# Fitting a nanobody to a histidine kinase

How can one loop satisfy both oily side chains and exposed polar groups? This site, on a histidine kinase from Chloroflexota (possibly a single domain of it), sets a partly hydrophobic helix beside a strand bearing charged residues. A binder must cover the nonpolar surface without leaving buried polar groups unpartnered. All structures and binding effects here are computed, and none is measured.

Target sequence: MIANSPDSQPVNLKRKAVHAKDATILIVEDNPSNFVLMARMLAYMGVQRCEWKTSGWQVVEFADTLPQVYLILMDIRLPYEDGYAALKKLRDHPRLTDTMVVAVTAEASSEQMAKARAAGFDGFIGKPLDPDKFPDQISRLLRGEEVWELGTR

Starting nanobody: QVQLVESGGGSVQAGGSLRLSCAASGSISSIRAMAWFRQAPGKGREGVAVISGSTSYGDAVKGRFTISQDNAKNTLYLQMNSLKPEDTAMYYCAAGPLMFGSEVLGIPELYSYWGQGTQVTVSS

Backbone model:
């Protein structure tokens, strides 16, 4: 049984770091209250530009109209759209293949996290979002680090 | 703290014009977006116009209303032309910390500061 632990080596960051004030963060979320919650926490951290899509449909086309999308927070459990299909299209896109894409989902289990990792997500955050942890999770993502957390009870 | 004070409301005949003003004071360096919302009796608050890097307008007012700002006076404006009875509402100025690059017409919960409102009444 092989534990899936990260190396202690700090040099293999997933993406180049960006300051919160310079990051464009796209939230793919069909529930307006969940979007508002995330957007307000991001604003508290100094994020100044936040965008919203209510489904995975045409996420690639929408993201391509924006300058420098650094991070996409994507609810996997979207109606009508498979977040995994959206991820595949992003990875095939020449300008968006390196955009960080993090799964955010209410069904945060070890099985769901393993599936997201195998599909090529750069992170996984379980809902409900913990306001005591979310700022640190986003800070790590903005430094180019992956975040894989089921949430604490 | 940010304070917003609206002025310029009033009564006007259909087809007329009004210009609303919103004077901002206090810690205004934290503001990234400003907006006009309106609320008619028995209805929810509705986004009218937003300025936050670009401008956006609600479908009902496109082509008739113009949002602008004078940074030297820290004042937001709404020029309202070709007014209709349906434009009758309390108009609110709002300010918030997030810049929107898309045409996401304002969600009230994203705005931290609000004025008291100014009434616009359009008679037929």
């Amino acid at each position: 049984m092989i534990a899936n632990s990260p190396d202690s080596q700090p040099v293999n960051l997933k993406r180049k770091a960006v300051h919160a004030k310079d990051a464009t963060i796209l939230i793919v979320e069909d529930n307006p209250s969940n979007f508002v919650l995330m957007a307000r926490m991001l604003a508290y951290m100094g994020v100044q530009r936040c965008e919203w899509k209510t489904s995975g449909w045409q996420v690639v086309e929408f993201a391509d109209t924006l300058p420098q999308v650094y991070l996409i927070l994507m609810d996997i459990r979207l109606p009508y759209e498979d977040g995994y299909a959206a991820l595949k299209k992003l990875r095939d896109h020449p300008r968006l293949t390196d955009t960080m894409v993090v799964a955010v989902t209410a069904e945060a289990s070890s099985e769901q996290m393993a599936k997201a990792r195998a599909a090529g997500f750069d992170g996984f955050i379980g809902k409900p979002l913990d306001p005591d942890k979310f700022p640190d999770q986003i800070s790590r993502l903005l430094r180019g680090e992956e975040v894989w957390e089921l949430g604490t009870r | 703290q940010v304070q917003l004070v609206e002025s310029g409301g009033g009564s006007v005949q259909a087809g007329g014009s009004l210009r609303l003003s919103c004077a901002a004071s206090g810690s205004i360096s934290s503001i990234r977006a400003m907006a006009w919302f309106r609320q008619a009796p028995g209805k929810g608050r509705e986004g009218v116009a937003v300025i936050s890097g670009s401008t956006s307008y609600g479908d009902a007012v496109k082509g008739r209303f113009t949002i602008s700002q004078d940074n030297a006076k820290n004042t937001l404006y709404l020029q309202m032309n070709s007014l209709k009875p349906e434009d009758t509402a309390m108009y609110y100025c709002a300010a918030g910390p997030l810049m929107f690059g898309s045409e996401v017409l304002g969600i009230p919960e994203l705005y931290s500061y609000w004025g008291q409102g100014t009434q616009v009444t359009v008679s037929s």

Numbering is sequential along each chain, with no antibody scheme. The nanobody engages mainly through CDR3, which holds every mutated position except 32, in CDR1. Each variant is compared with the working design, the best so far.

## L98A

What happens when binder Leu98 shrinks to alanine? The modelled interface deteriorates sharply. Leucine nestles among target Ala39, Ala43, Val47, Gln48 and Cys50, whereas the alanine variant has no reliable placement. A methyl group probably leaves too much of this largely nonpolar hollow empty.

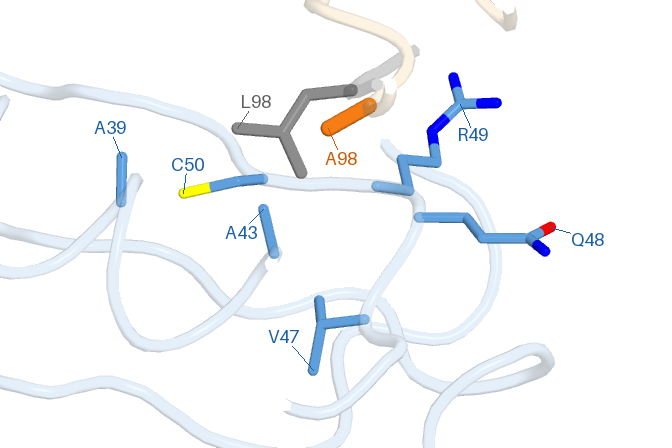
L98A overlaid on the earlier pose, with the old side chain gray, the new one orange, and target residues including Ala39, Ala43 and Cys50 blue. Here and below, any dashes link polar atoms that lie close in one sampled model; a bond that most other predictions lack is treated as absent in the text.

## R32K and F100M

How do lysine at 32 and methionine at 100 fare together? The calculation favors them, and both enter the working design. Lys32 still touches target Gln48 but lacks arginine's hydrogen bond. Where Phe100 only grazes target Cys50 and Glu51, Met100 rests against Phe35 and Cys50, and binder Met99 gains contact with target Arg49. A flexible chain may fit better than a rigid ring, though neither mutation is tested alone.

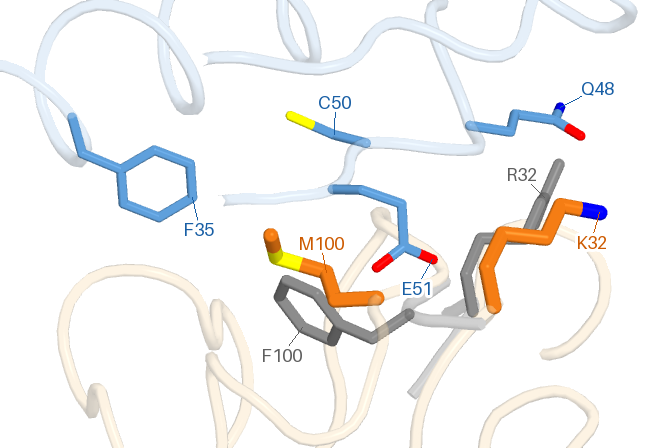
F100M and R32K with target Phe35, Gln48, Cys50 and Glu51.

## L98I and V104N

What follows from isoleucine at 98 and asparagine at 104? The pair is strongly disfavored, and no trustworthy pose emerges. Isoleucine has leucine's volume but branches nearer the backbone, which may not suit the hollow. Asparagine puts a polar amide where Val104 meets target Phe35 and Trp52. Either could be responsible.

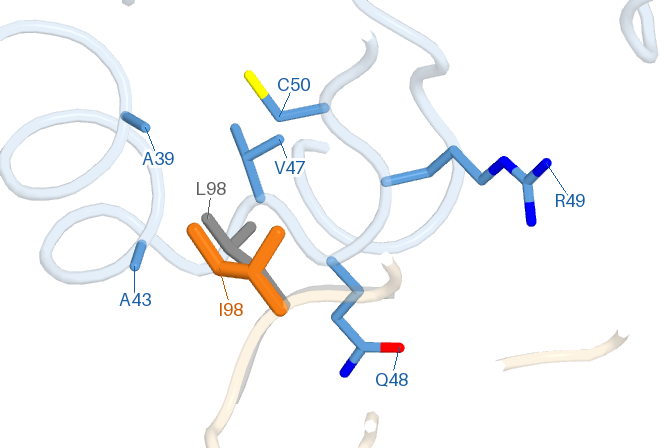
L98I beside target Ala39, Ala43, Val47 and Cys50.

## G101H

What does histidine do in place of binder Gly101? The modelled interface improves greatly, and His101 is carried forward. It keeps glycine's backbone hydrogen bond to target Glu51, adds a side-chain bond to it, and lies against Glu51 and Leu66. Binder Met100 now touches Glu51 and Ser102 hydrogen-bonds to it, while Leu98 loses target Val47. The imidazole ring seems to supply both a polar partner and a packing surface.

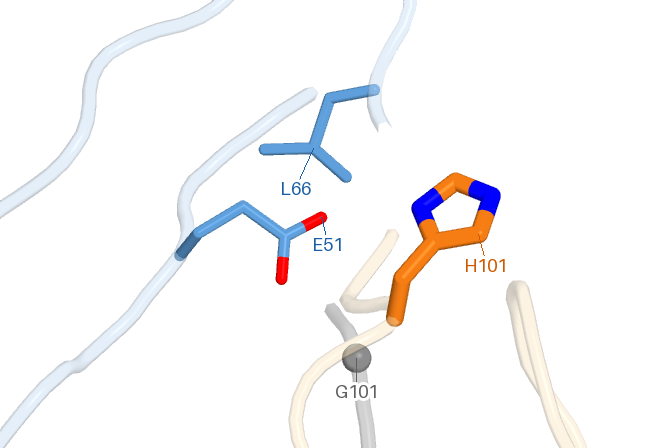
G101H with target Glu51 and Leu66.

## M100F and H101L

What if phenylalanine returns to 100 while leucine takes 101? The modelled interface deteriorates markedly. Phe100 keeps target Cys50 but gives up Phe35 and Glu51. Leu101 retains the backbone bond to Glu51, cannot make histidine's side-chain bond, and touches target Pro67 instead of Leu66. Binder Ser102 also loses a hydrogen bond to the target's Trp52 backbone. Both mutations may contribute.

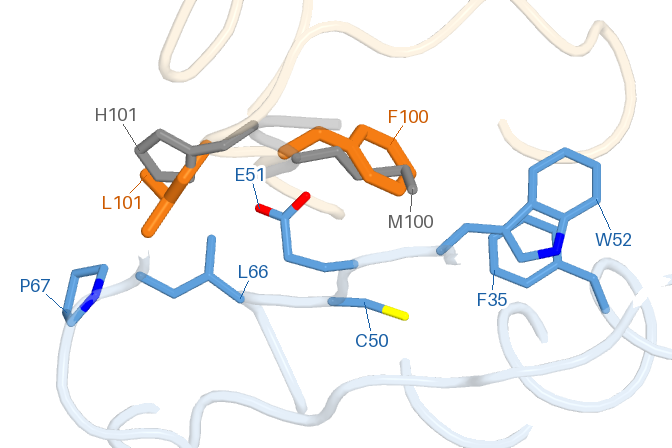
H101L and M100F with target Phe35, Cys50, Glu51, Trp52, Leu66 and Pro67.

## K32S and H101N

How do two smaller polar residues, Ser32 and Asn101, compare? The calculation strongly disfavors them. Serine only brushes target Gln48. Asparagine keeps just the backbone bond to Glu51, losing the side-chain bond and Leu66, and binder Ser102 again lets go of target Trp52's backbone. Polarity alone may not replace histidine's reach and shape, although the shortening at 32 could also matter.

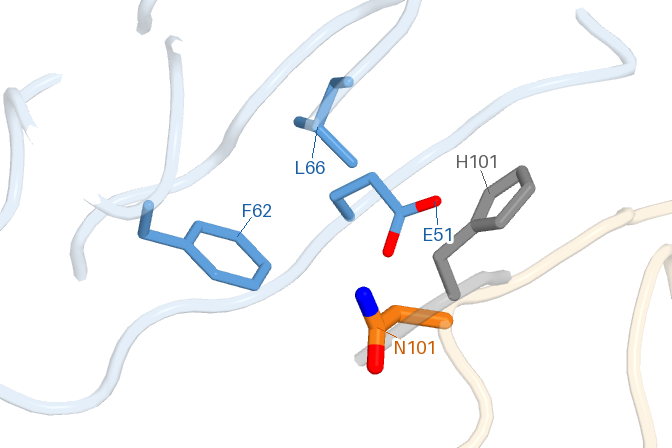
H101N with target Glu51, Phe62 and Leu66.

## L98V and S102R

What comes of valine at 98 with arginine at 102? The modelled interface deteriorates severely, leaving the nanobody's position uncertain. Valine may underfill leucine's hollow. Arginine could in principle pair with target Glu51, but may be too bulky for the space serine occupies among Glu51, Trp52 and Phe62.

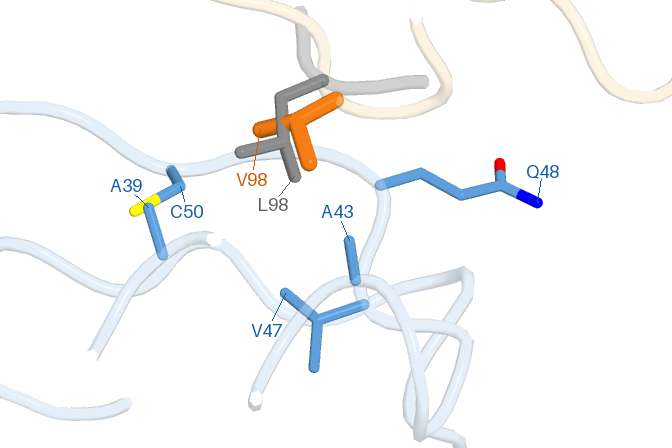
L98V beside target Ala39, Ala43, Val47, Gln48 and Cys50.

## E109N and L110N

What is the effect of asparagine at both 109 and 110? This variant is heavily disfavored and yields no dependable pose. In the working design, Glu109 lies against target Val36 and has a backbone hydrogen bond with Arg40, while Leu110 covers Phe35. Short amides probably make poor covers for this nonpolar helix surface.

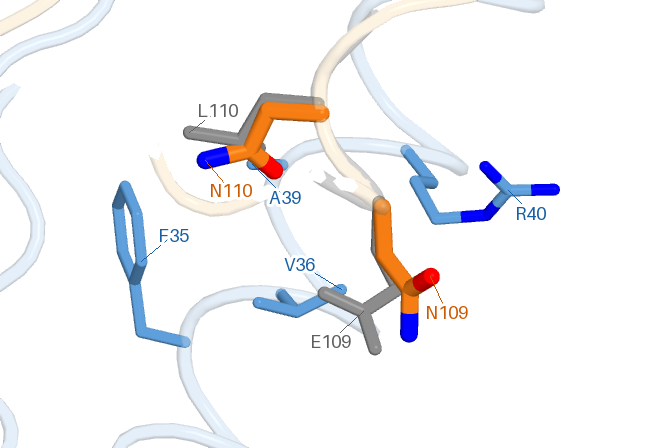
E109N and L110N overlaid on the earlier pose, with target Phe35, Val36, Ala39 and Arg40.

## L98R and I107F

How does the site respond to arginine at 98 and phenylalanine at 107? The modelled interface deteriorates steeply, with no credible binding arrangement. Arginine would bring a charge into leucine's nonpolar hollow, and phenylalanine might crowd target Trp52, which Ile107 touches. The two effects cannot be separated.

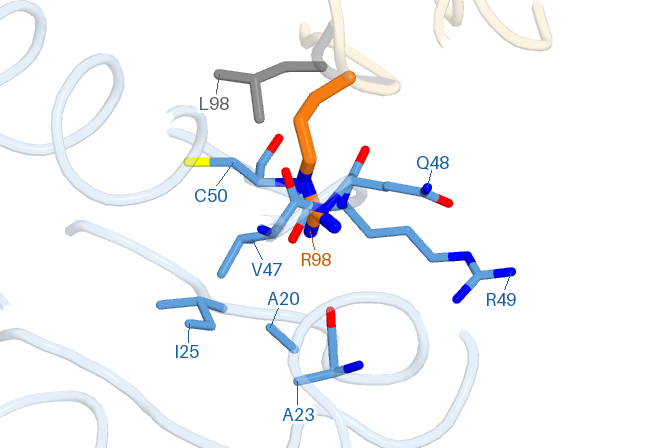
L98R overlaid on the earlier pose, with target residues including Ile25, Val47, Arg49 and Cys50.

## P97H and V104Y

What do aromatic rings at 97 and 104 bring? The calculation disfavors them by a wide margin. Pro97 lightly touches target Ala43, Val47 and Gln48, while His97 skims only Gln48. Tyr104 loses valine's contact with target Trp52 and finds no lasting replacement, and binder Met100 leaves target Cys50. Added bulk or the loss of proline's rigidity may reshape the loop.

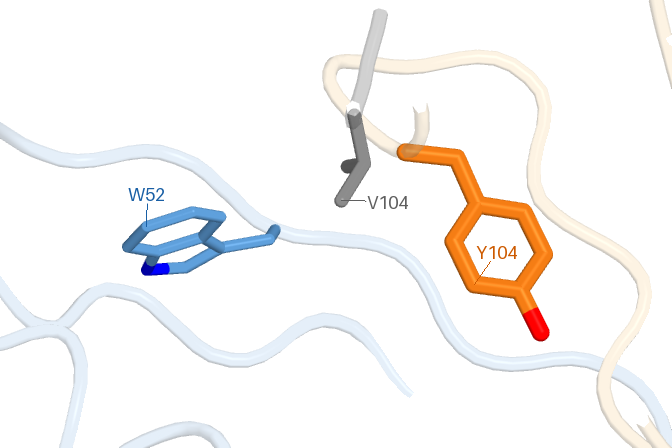
V104Y with target Trp52.

## M99E and S112D

What happens with acidic residues at 99 and 112? The modelled interface improves, and both join the working design. Glu99 preserves methionine's backbone-to-backbone hydrogen bonds with target Gln48 and Cys50 and lies along Arg49. Ser112 has no persistent partner, whereas Asp112 forms a salt bridge with target Arg40. Negative charge near these arginines plausibly helps, but the credit cannot be divided.

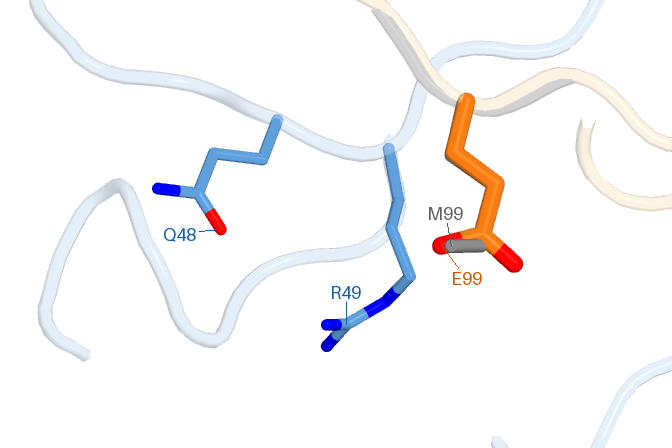
M99E with target Gln48 and Arg49.

## K32G and S102V

How do glycine at 32 and valine at 102 perform? They are strongly disfavored. Gly32 gives up target Gln48. Val102 scarcely reaches target Glu51, forfeiting serine's hydrogen bonds to Glu51 and the Trp52 backbone, along with its packing against Trp52 and Phe62. Binder Val104 loses Trp52 too. The missing hydroxyl is a likely cause, though Gly32 may share the blame.

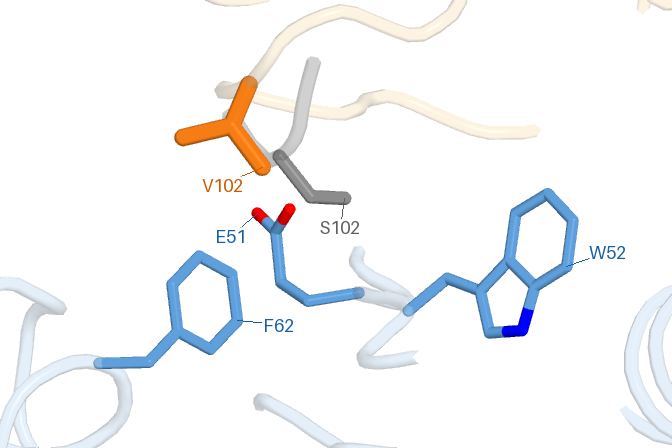
S102V with target Glu51, Trp52 and Phe62.

## L98G and V104Y

What results from glycine at 98 alongside tyrosine at 104? The modelled interface deteriorates drastically, and the calculation cannot place the nanobody with confidence. Glycine would empty the hollow and loosen the loop, while tyrosine replaces the compact valine against target Trp52. Either could hurt, and the result is consistent with L98A.

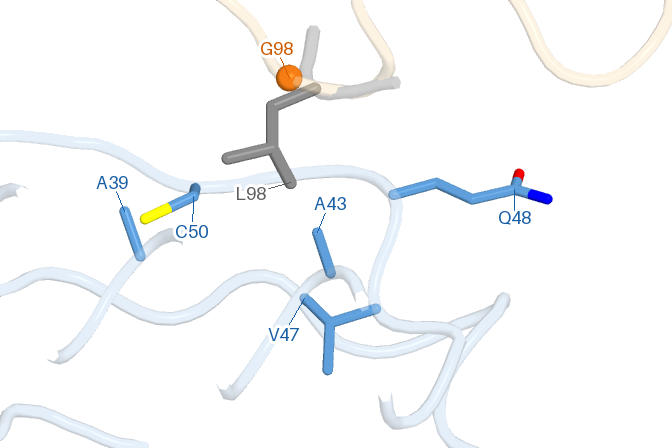
L98G overlaid on the earlier pose, with target Ala39, Ala43, Val47, Gln48 and Cys50.

## L98V and S102R with Glu99 and Asp112 present

How does this pair behave in the updated working design? Again it is strongly disfavored, with no reliable pose. The added acidic residues apparently cannot offset replacing both leucine in the hollow and serine beside target Glu51 and Trp52.

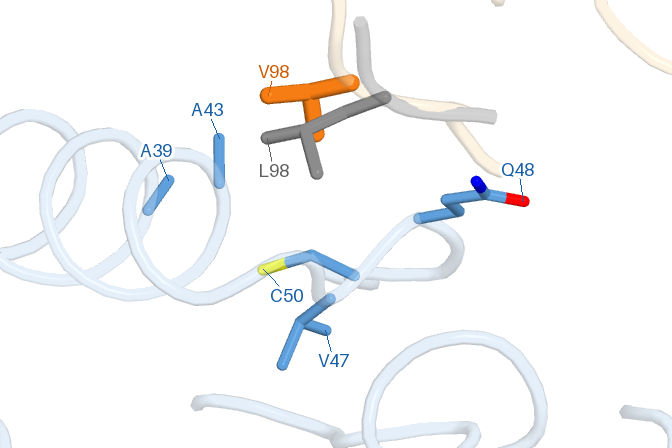
L98V with target Ala39, Ala43, Val47, Gln48 and Cys50.

## S102D

What does aspartate alone do at binder position 102? The modelled interface deteriorates. Asp102 gains a salt bridge with target Lys53 and keeps the Phe62 contact and the backbone bond to Glu51. However, it loses serine's side-chain bond to Glu51 and its hold on Trp52. Aspartate normally cannot donate a hydrogen bond as a hydroxyl does, and Glu51 may repel it, which seems to outweigh the new salt bridge.

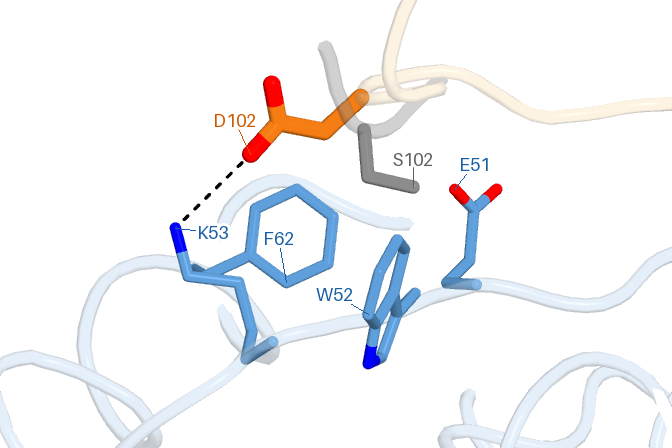
S102D with target Glu51, Trp52, Lys53 and Phe62.

## The resulting design

The best design overall carries R32K, M99E, F100M, G101H and S112D. The calculation favors it greatly over the starting nanobody and predicts its interface with confidence.

Final nanobody: QVQLVESGGGSVQAGGSLRLSCAASGSISSIKAMAWFRQAPGKGREGVAVISGSTSYGDAVKGRFTISQDNAKNTLYLQMNSLKPEDTAMYYCAAGPLEMHSEVLGIPELYDYWGQGTQVTVSS

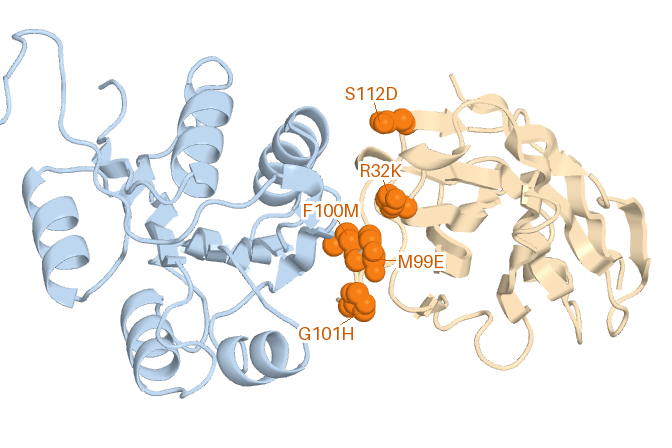
The whole final complex, with the target pale blue, the binder pale orange and side chains that differ from the start as orange spheres.

## What this target wants from a binder

The predictions favor leucine at binder position 98, filling the hollow by target Ala39, Ala43 and Cys50. Every variant replacing it loses a reliable pose, though only alanine is tested alone.

Along the target strand, they favor backbone pairing at 99, flexible methionine at 100, and histidine at 101 to bond with Glu51 and touch Leu66. Position 102 appears to need serine's small hydroxyl for Glu51 and the Trp52 backbone.

Evidence elsewhere comes from paired mutations. It favors aliphatic Val104 and Ile107 against target Trp52, Leu110 on Phe35, Glu109 beside Val36, and proline at 97. It also supports lysine at 32 reaching target Gln48, and acidic residues at 99 and 112 near Arg49 and Arg40.

The calculations advise against shrinking, rebranching or charging position 98, putting bulky rings or polar amides against the target's aromatic residues, and trading the hydrogen bonds around Glu51 for a salt bridge.